Reshaping a nanobody against a Paracoccus DUF306 protein

The target, a DUF306 domain-containing protein from Paracoccus: MRKLILALTLGLAACGAESDETAQIAGEYTLIAVEGVEVSGQPTLRIAEDGAVSGQGPCNLFTGQNRAALPALDLGALATTRRACLQEGGEHAFFQALGAVREARREGDELVMTGPDVTIRWRAATQ

The starting binder, a nanobody of 113 residues: DVQLVESGGGLVQPGGSLRLSCAASESIVSRYFMAWYRQGPGEQRELVAVILSDGGTLYADSVKGRFTISRDNAKNMVYLLMSNLRPEDTAVYYCNRDPNGPWGQGTQVTVSS

Here is the predicted structure of the unmutated complex.
Amino acid sequence: MRKLILALTLGLAACGAESDETAQIAGEYTLIAVEGVEVSGQPTLRIAEDGAVSGQGPCNLFTGQNRAALPALDLGALATTRRACLQEGGEHAFFQALGAVREARREGDELVMTGPDVTIRWRAATQ
Amino acid sequence: DVQLVESGGGLVQPGGSLRLSCAASESIVSRYFMAWYRQGPGEQRELVAVILSDGGTLYADSVKGRFTISRDNAKNMVYLLMSNLRPEDTAVYYCNRDPNGPWGQGTQVTVSS
Repeated sequence: MRKLILALTLGLAACGAESDETAQIAGEYTLIAVEGVEVSGQPTLRIAEDGAVSGQGPCNLFTGQNRAALPALDLGALATTRRACLQEGGEHAFFQALGAVREARREGDELVMTGPDVTIRWRAATQ
Repeated sequence: DVQLVESGGGLVQPGGSLRLSCAASESIVSRYFMAWYRQGPGEQRELVAVILSDGGTLYADSVKGRFTISRDNAKNMVYLLMSNLRPEDTAVYYCNRDPNGPWGQGTQVTVSS
């Protein structure tokens, strides 16, 4: 018996498992927390089904491309605007955390991103 | 291999306008966000404008209200309409979807009297 990792228990539904999980993760989010890091403002994140990400950091806008398949994450380096910031607001740590996450999972109205020493929590935006 | 070709740059006076074009190979324009970046002399490349796959747009504060990003999915083209150009807009402009590259040659915009 296969585990329900692929959900092969029920025919063709297993073939769509990746797209179902991708649809659960794709969307718009606002930051709840980067664990252990003070982050100012209200950072936002958009995840497209093709793995593109964009949003507002504490100060600068950012974009990136997920180089793994959702729910796995590998964002690499992010591109940012170069706005001068009156205070950094945890932005360096915020971008560093985004580069370090390796998996996303949806937990109700939250999205949780985790890596070896990093956890980021987001709230899903209302449609 | 180059898969992104920027064009439309040139020398323009302050207050002038230019329209940049980005020809992409394949259908990446319709499937992904596309963005314009710029790099001034001795500076790091910076994000300028983004158009999302659903048509939403984002702009750096320095260009908001003056620049407009758009796309033509049928032609695999992305555009940047630049109005009220200022000397500080002088840079090589690049289009891309992936900030890790690869990058095209870019197109030079020079705003000078």

The site spans target strands carrying Arg46, Ala52 to Gly55 and Leu61 to Gln65, and loops carrying Asp50, Arg67 and much of Leu75 to Arg83. The binder meets it with its framework and its three CDR loops. Numbering runs sequentially along each chain and follows no antibody scheme.

Every structure and outcome here is an unverified prediction from a structural model. Each mutant is compared with the template, the best design so far, which at first is the starting binder.

What would you expect from valine in place of Pro99? Prediction: weaker binding. Pro99, in the binder's CDR3, rests against the target's Gly64 and Ala79. Valine is also small and nonpolar, but lacks the ring that restrains the backbone, which may matter here. The mutant has no reliable pose, and the template stays.

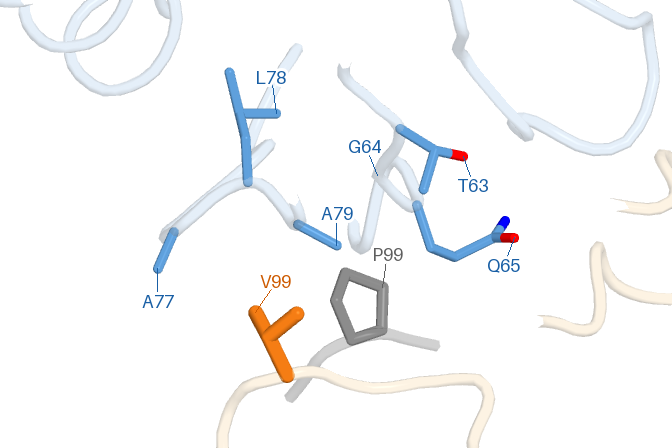
Valine (orange) in place of Pro99 (gray), with target residues in blue, including Gly64 and Ala79. In every panel, a dashed line is a polar contact in that particular model; the discussion ignores those that don't recur across predictions.

Is binding increased, decreased or unchanged with serine in place of Asp54 and phenylalanine in place of Asn100? Prediction: decreased. In the template, Asp54 of CDR2 forms a salt bridge with the target's Arg46, while Asn100 of CDR3 lies against the target's Arg67 and hydrogen-bonds to its backbone at Ala77. The mutant cannot be placed with confidence, and neither swap can be blamed alone. Both are dropped.

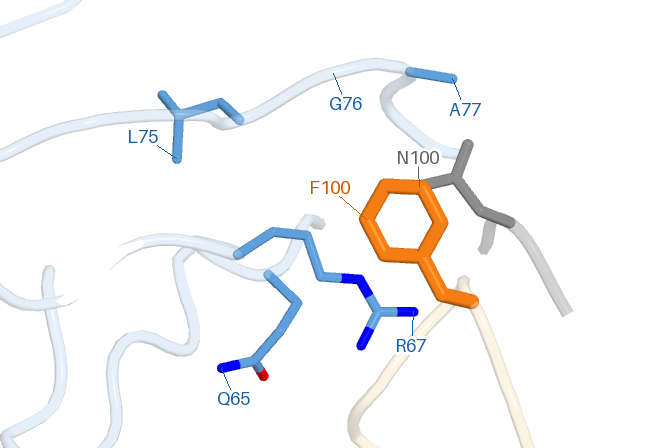
Phenylalanine in place of Asn100, with target Arg67, Leu75 and Ala77.

Would arginine in place of Tyr32 be a step backward? Prediction: yes, binding worsens. Tyr32, in CDR1, leans on the target's Asp50. Arginine might pair with that acid, but no dependable pose emerges. Perhaps a flat ring suits the spot better than a flexible, charged chain.

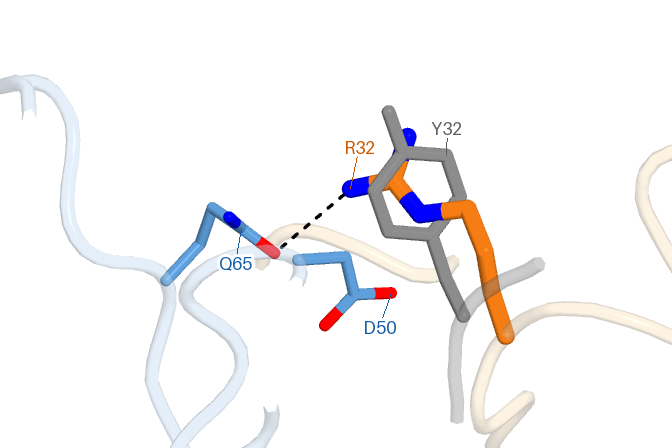
Arginine in place of Tyr32, with target Asp50 and Gln65.

How does leucine in place of Pro99 change affinity? Prediction: it probably lowers it. Leucine offers more nonpolar surface to the target's Gly64 and Ala79, yet the model finds no convincing complex. Greasiness alone seems not to replace proline's compact ring.

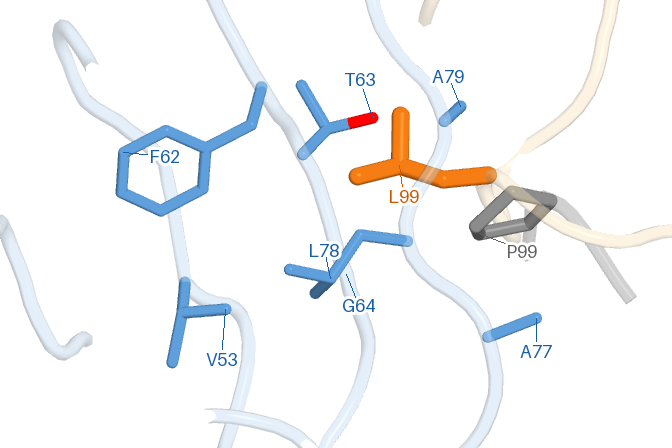
Leucine in place of Pro99, laid onto the template's pose, with target Gly64 and Ala79.

Is it true that aspartate in place of Leu52, with phenylalanine in place of Asn100, leaves binding unaffected? Prediction: no, binding drops. Leu52, in CDR2, lies against the target's Arg46, where an acid is chemically plausible. But the pose is uncertain, and the accompanying swap removes the polar side chain of Asn100, so we cannot judge the aspartate separately.

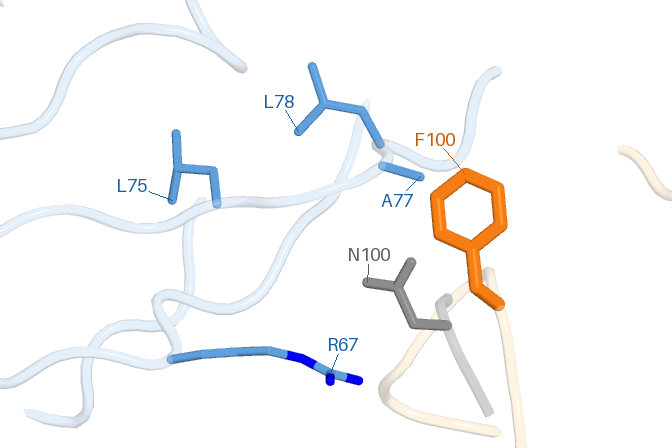
Phenylalanine in place of Asn100, laid onto the template's pose, with target Arg67 and Ala77.

Is serine in place of Asp98 something I'd regret ordering? Prediction: probably, as binding gets worse. Asp98, in CDR3, forms a salt bridge with the target's Arg67. Serine is shorter and uncharged, and the mutant settles into no clear pose, suggesting that this charge pair helps anchor the loop.

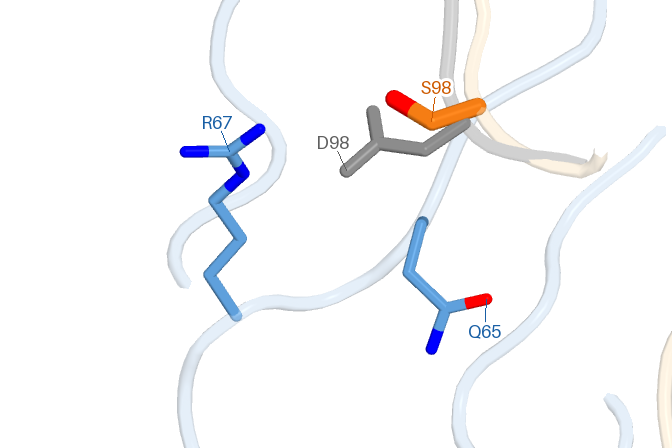
Serine in place of Asp98, laid onto the template's pose, with target Gln65 and Arg67.

What would you expect from glutamine in place of Pro99? Prediction: weaker binding, likely. With a polar chain where proline met the target's Gly64 and Ala79, the pose is again unreliable. Valine, leucine and glutamine differ in size and polarity, so the missing ring is the likeliest common cause.

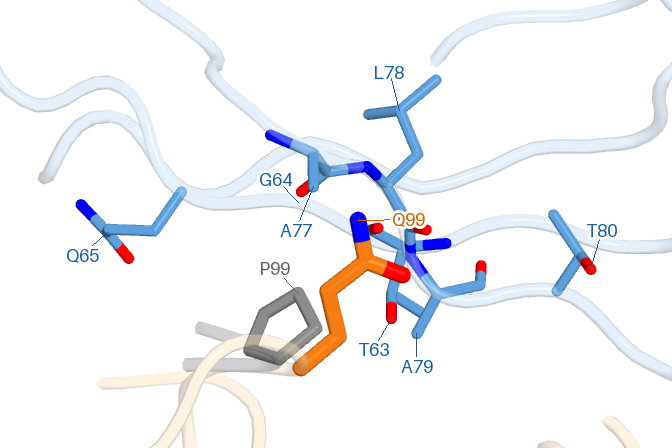
Glutamine in place of Pro99, laid onto the template's pose, with target Thr63, Gly64 and Ala79.

Does valine in place of Asp54 increase binding, decrease it or leave it unchanged? Prediction: it decreases it. A branched, nonpolar group replaces the partner of the target's Arg46, and no trustworthy pose results. Shape, polarity and charge all change together, so this mutant cannot say which matters.

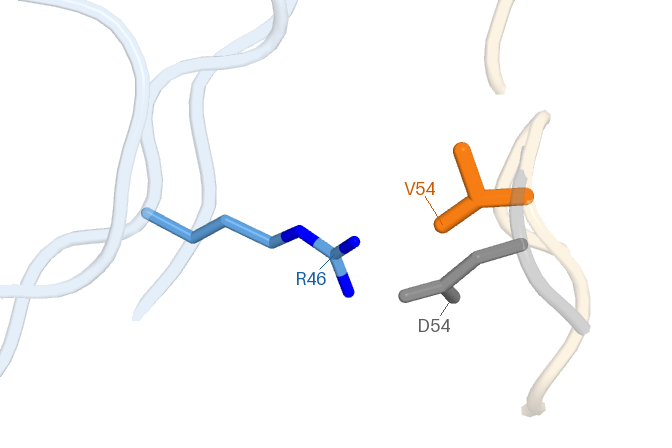
Valine in place of Asp54, with target Arg46.

Would tryptophan in place of Asn100 set the binder back? Prediction: yes, binding weakens. A bulky ring replaces the small amide that bonds to the target's backbone at Ala77, and the model cannot place the binder securely. This single swap suggests the position is ill suited to large aromatics. The starting binder is still the template.

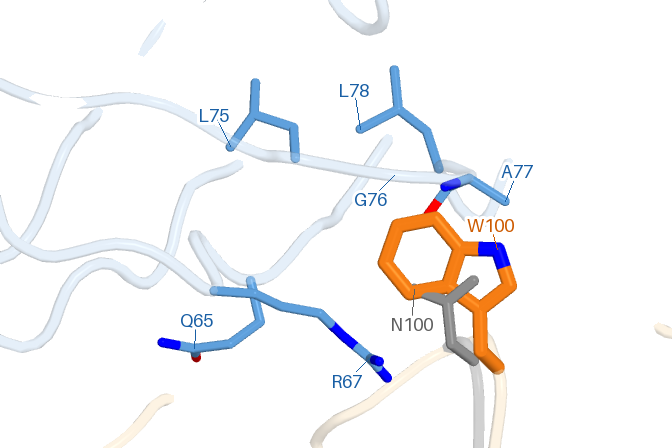
Tryptophan in place of Asn100, laid onto the template's pose, with target Arg67, Leu75 and Ala77.

How does leucine in place of Phe33 change affinity? Prediction: it probably raises it. Phe33, in CDR1, covers the target's Ala52, Thr63 and Gly64, whereas leucine keeps only Ala52. Touching less can evidently be better, perhaps because the rigid ring sits awkwardly against these strands. This mutant becomes the template.

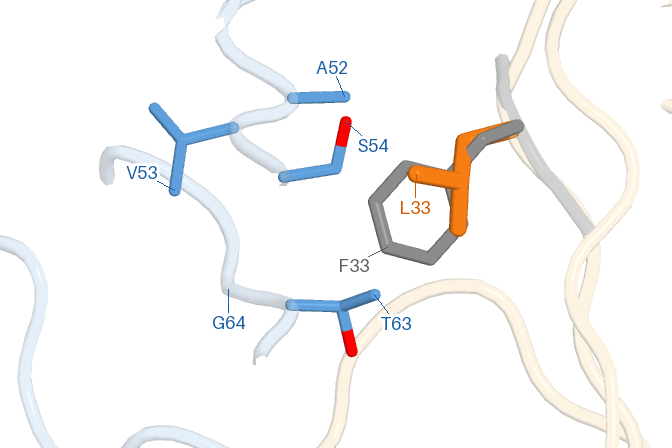
Leucine in place of Phe33, with target Ala52, Thr63 and Gly64.

Is it true that asparagine in place of Asp54 makes no difference? Prediction: no, binding rises. The salt bridge with the target's Arg46 gives way to a glancing touch, so the contacts do not explain the gain. Asparagine keeps aspartate's shape and polarity, as valine does not, and those may matter more than charge. Asn54 joins the template.

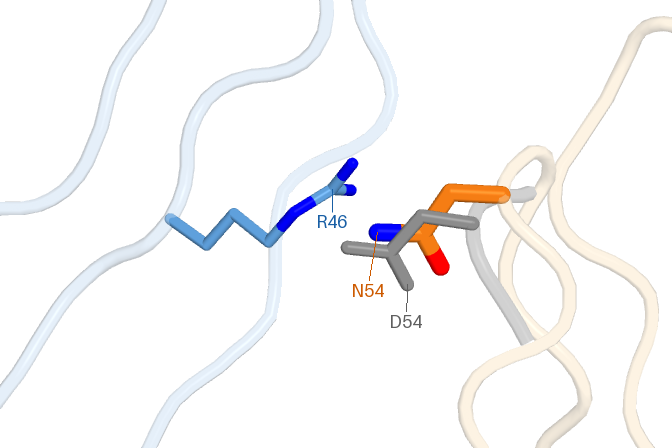
Asparagine in place of Asp54, with target Arg46.

Would I regret ordering serine in place of Arg31? Prediction: probably, since binding gets worse. At this CDR1 position, both side chains only graze the target's Asp50, so the contacts leave the loss unexplained. Arg31 stays.

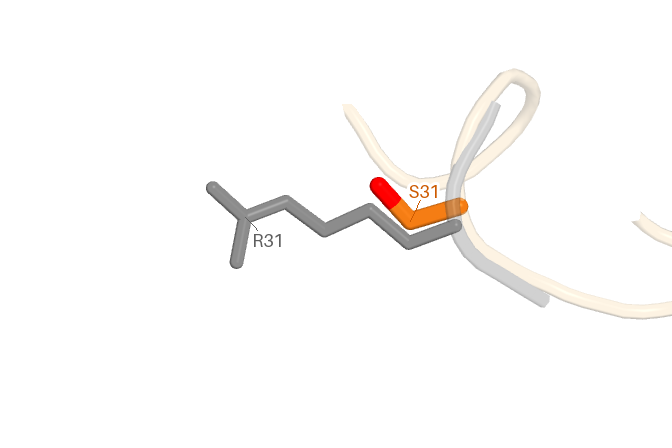
Serine in place of Arg31, with no target residue near enough to be drawn.

What would you expect from serine in place of Arg97? Prediction: much weaker binding. Arg97, in CDR3, hydrogen-bonds to the target's Gln65, and with serine the pose becomes uncertain. Arginine's long reach and positive charge are plausibly what is missed.

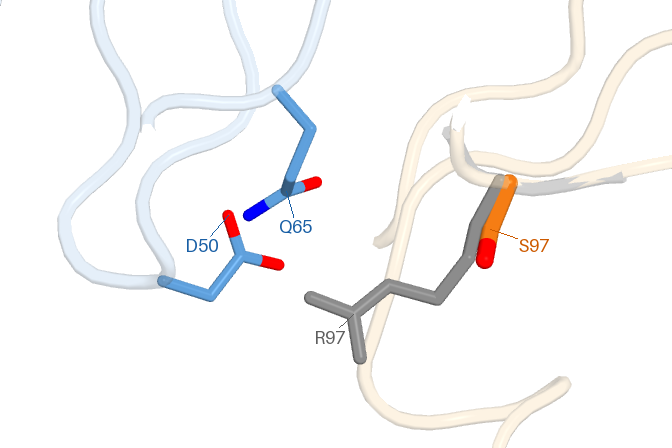
Serine in place of Arg97, with target Asp50 and Gln65.

Is binding increased, decreased or unchanged with glutamate in place of Leu52? Prediction: increased. Glutamate still lies against the target's Arg46, but adds a salt bridge to it and a hydrogen bond to the target's Ser54. These seem to outweigh the lost contact between the binder's Val50 and the target's Thr63. The earlier aspartate was never tried alone, so we cannot say whether length is decisive. Glu52 enters the template.

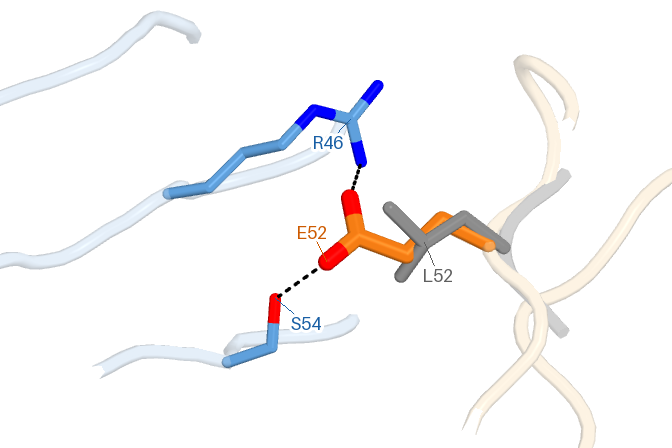
Glutamate in place of Leu52, with target Arg46 and Ser54.

Would glutamine in place of Asn54 be a step backward? Prediction: yes, a large one. Asparagine brushes the target's Arg46, while glutamine, the same amide on a longer chain, holds no lasting contact. So small a change in contacts hardly explains the loss, though it fits a position that prefers asparagine's size and shape.

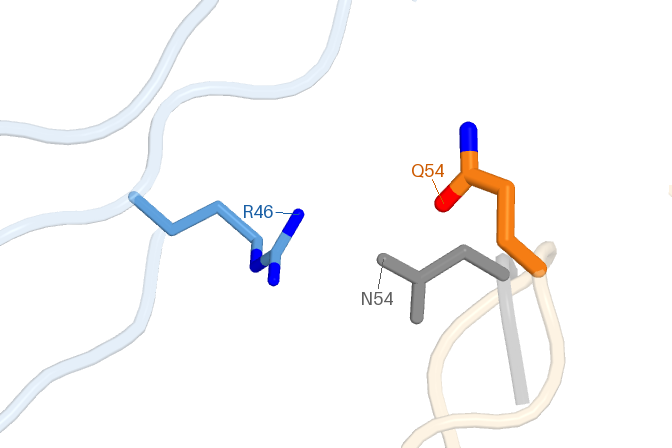
Glutamine in place of Asn54, with target Arg46.

How does aspartate in place of Asn100 change affinity? Prediction: it lowers it sharply. In the current template, Asn100 hydrogen-bonds to the target's backbone at Leu75 and Ala77. Aspartate trades those bonds for a salt bridge with the target's Arg67, and the binder's Gly101 loses its backbone bond to that arginine. An amide can donate hydrogen bonds and a carboxylate cannot, which may be why the trade is poor.

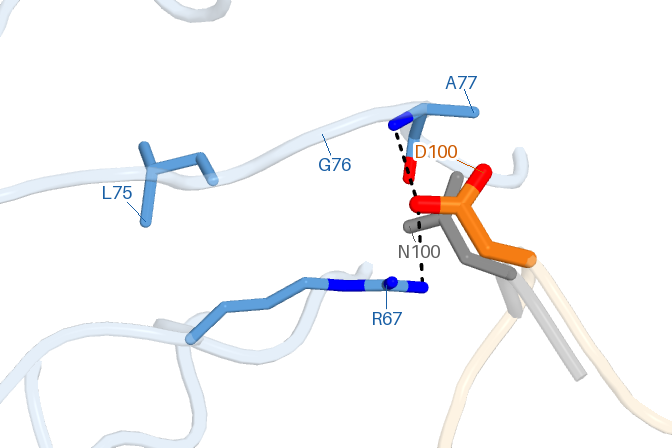
Aspartate in place of Asn100, with target Arg67, Leu75 and Ala77.

Is it true that phenylalanine in place of Leu33, restoring the original residue, leaves binding unaffected? Prediction: no, binding drops steeply. The ring reaches beyond the target's Ala52 to Val53, Ser54 and Thr63, and the binder's Tyr37 and Asn54 gain hydrogen bonds. But the binder's Glu52 loses its bond to the target's Ser54 and ends up near the like charge of the target's Glu28. The ring appears to disturb its neighbor, and Leu33 stays.

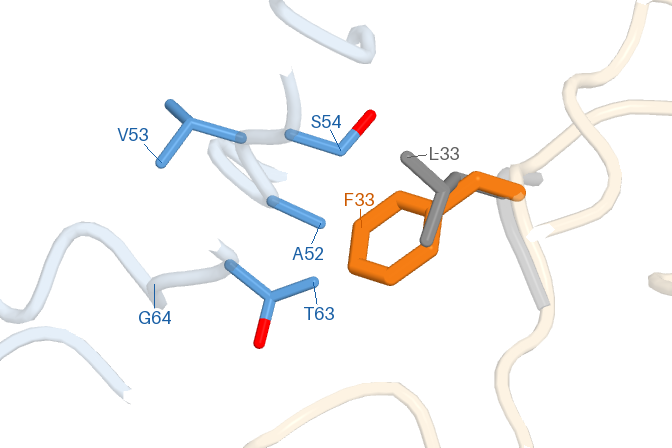
Phenylalanine in place of Leu33, the template laid onto the mutant's pose, with target Ala52, Val53, Ser54 and Thr63.

Is glutamate in place of Gly101 an order I'd regret? Prediction: probably, as binding gets far worse. The backbone of Gly101, in CDR3, hydrogen-bonds to the target's Arg67, but glutamate makes no stable contact. The binder's Tyr32 also leaves the target's Asp50, although its Ser53 gains a bond there. Glycine may permit a backbone shape that a side chain hinders.

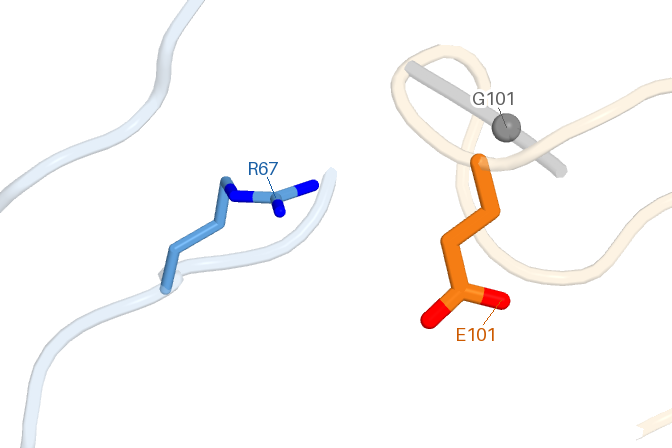
Glutamate in place of Gly101, with target Arg67.

What would you expect from isoleucine in place of Val29 together with glutamine in place of Leu33? Prediction: stronger binding, probably. Position 29, in CDR1, makes no lasting target contact with either side chain. Gln33 keeps the contact with the target's Ala52 and adds hydrogen bonds to Ser54, Thr63 and the backbone of Val53. That makes glutamine the more plausible contributor, but the swaps are not tested apart. Both are kept.

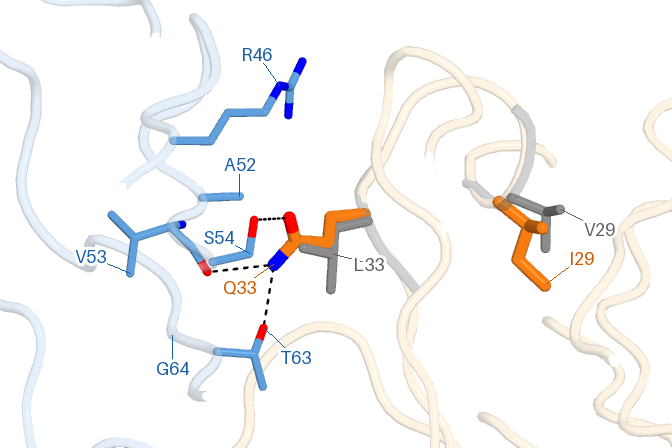
Glutamine in place of Leu33 and isoleucine in place of Val29, with target Ala52, Val53, Ser54 and Thr63.

This mutant is the best design overall, carrying Ile29, Gln33, Glu52 and Asn54. It has a confidently modelled interface and is predicted to bind far better than the starting binder.

Its sequence: DVQLVESGGGLVQPGGSLRLSCAASESIISRYQMAWYRQGPGEQRELVAVIESNGGTLYADSVKGRFTISRDNAKNMVYLLMSNLRPEDTAVYYCNRDPNGPWGQGTQVTVSS

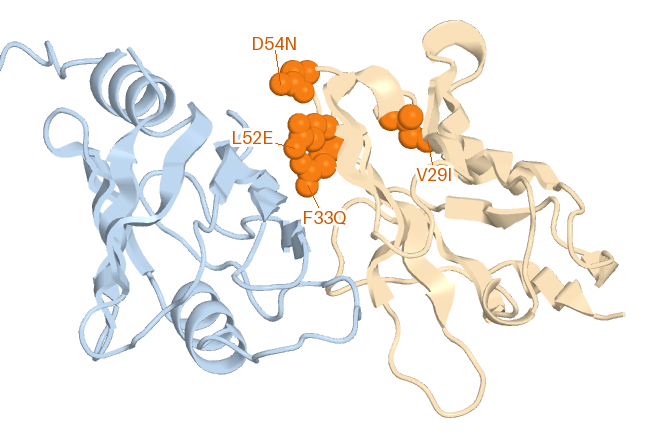
The final complex, with the target pale blue, the binder pale orange and side chains that differ from the start as orange spheres.

So what does this target want? Along its strands, the predictions favor polar side chains of suitable reach: glutamate at binder position 52 against the target's Arg46 and Ser54, asparagine at 54 beside Arg46, and a non-aromatic residue at 33, with glutamine there in the best design. Charge pairing is not the whole story, since in the final model Glu52 keeps its packing and hydrogen bond but not its salt bridge.

In CDR3, the predictions favor the original residues: Arg97, now paired with the target's Asp50; acidic Asp98 for the target's Arg67; Pro99 over the target's Gly64 and Ala79; and the amide of Asn100 and backbone of Gly101 for hydrogen bonds to the target's loops. Arg31 and Tyr32 are also best kept. The framework, never varied here, supplies the rest, with Tyr37, Leu47 and Ala60 packing around the target's Thr63 and Thr81, Gln44 and Glu46 meeting its Arg82, and Asp61 pairing with its Arg83.

The predictions disfavor bulky rings at binder positions 33 and 100, valine or glutamine at 54, and replacing Pro99. They also warn against adding an acid just because a target arginine is near, especially where it costs hydrogen bonds involving the backbone.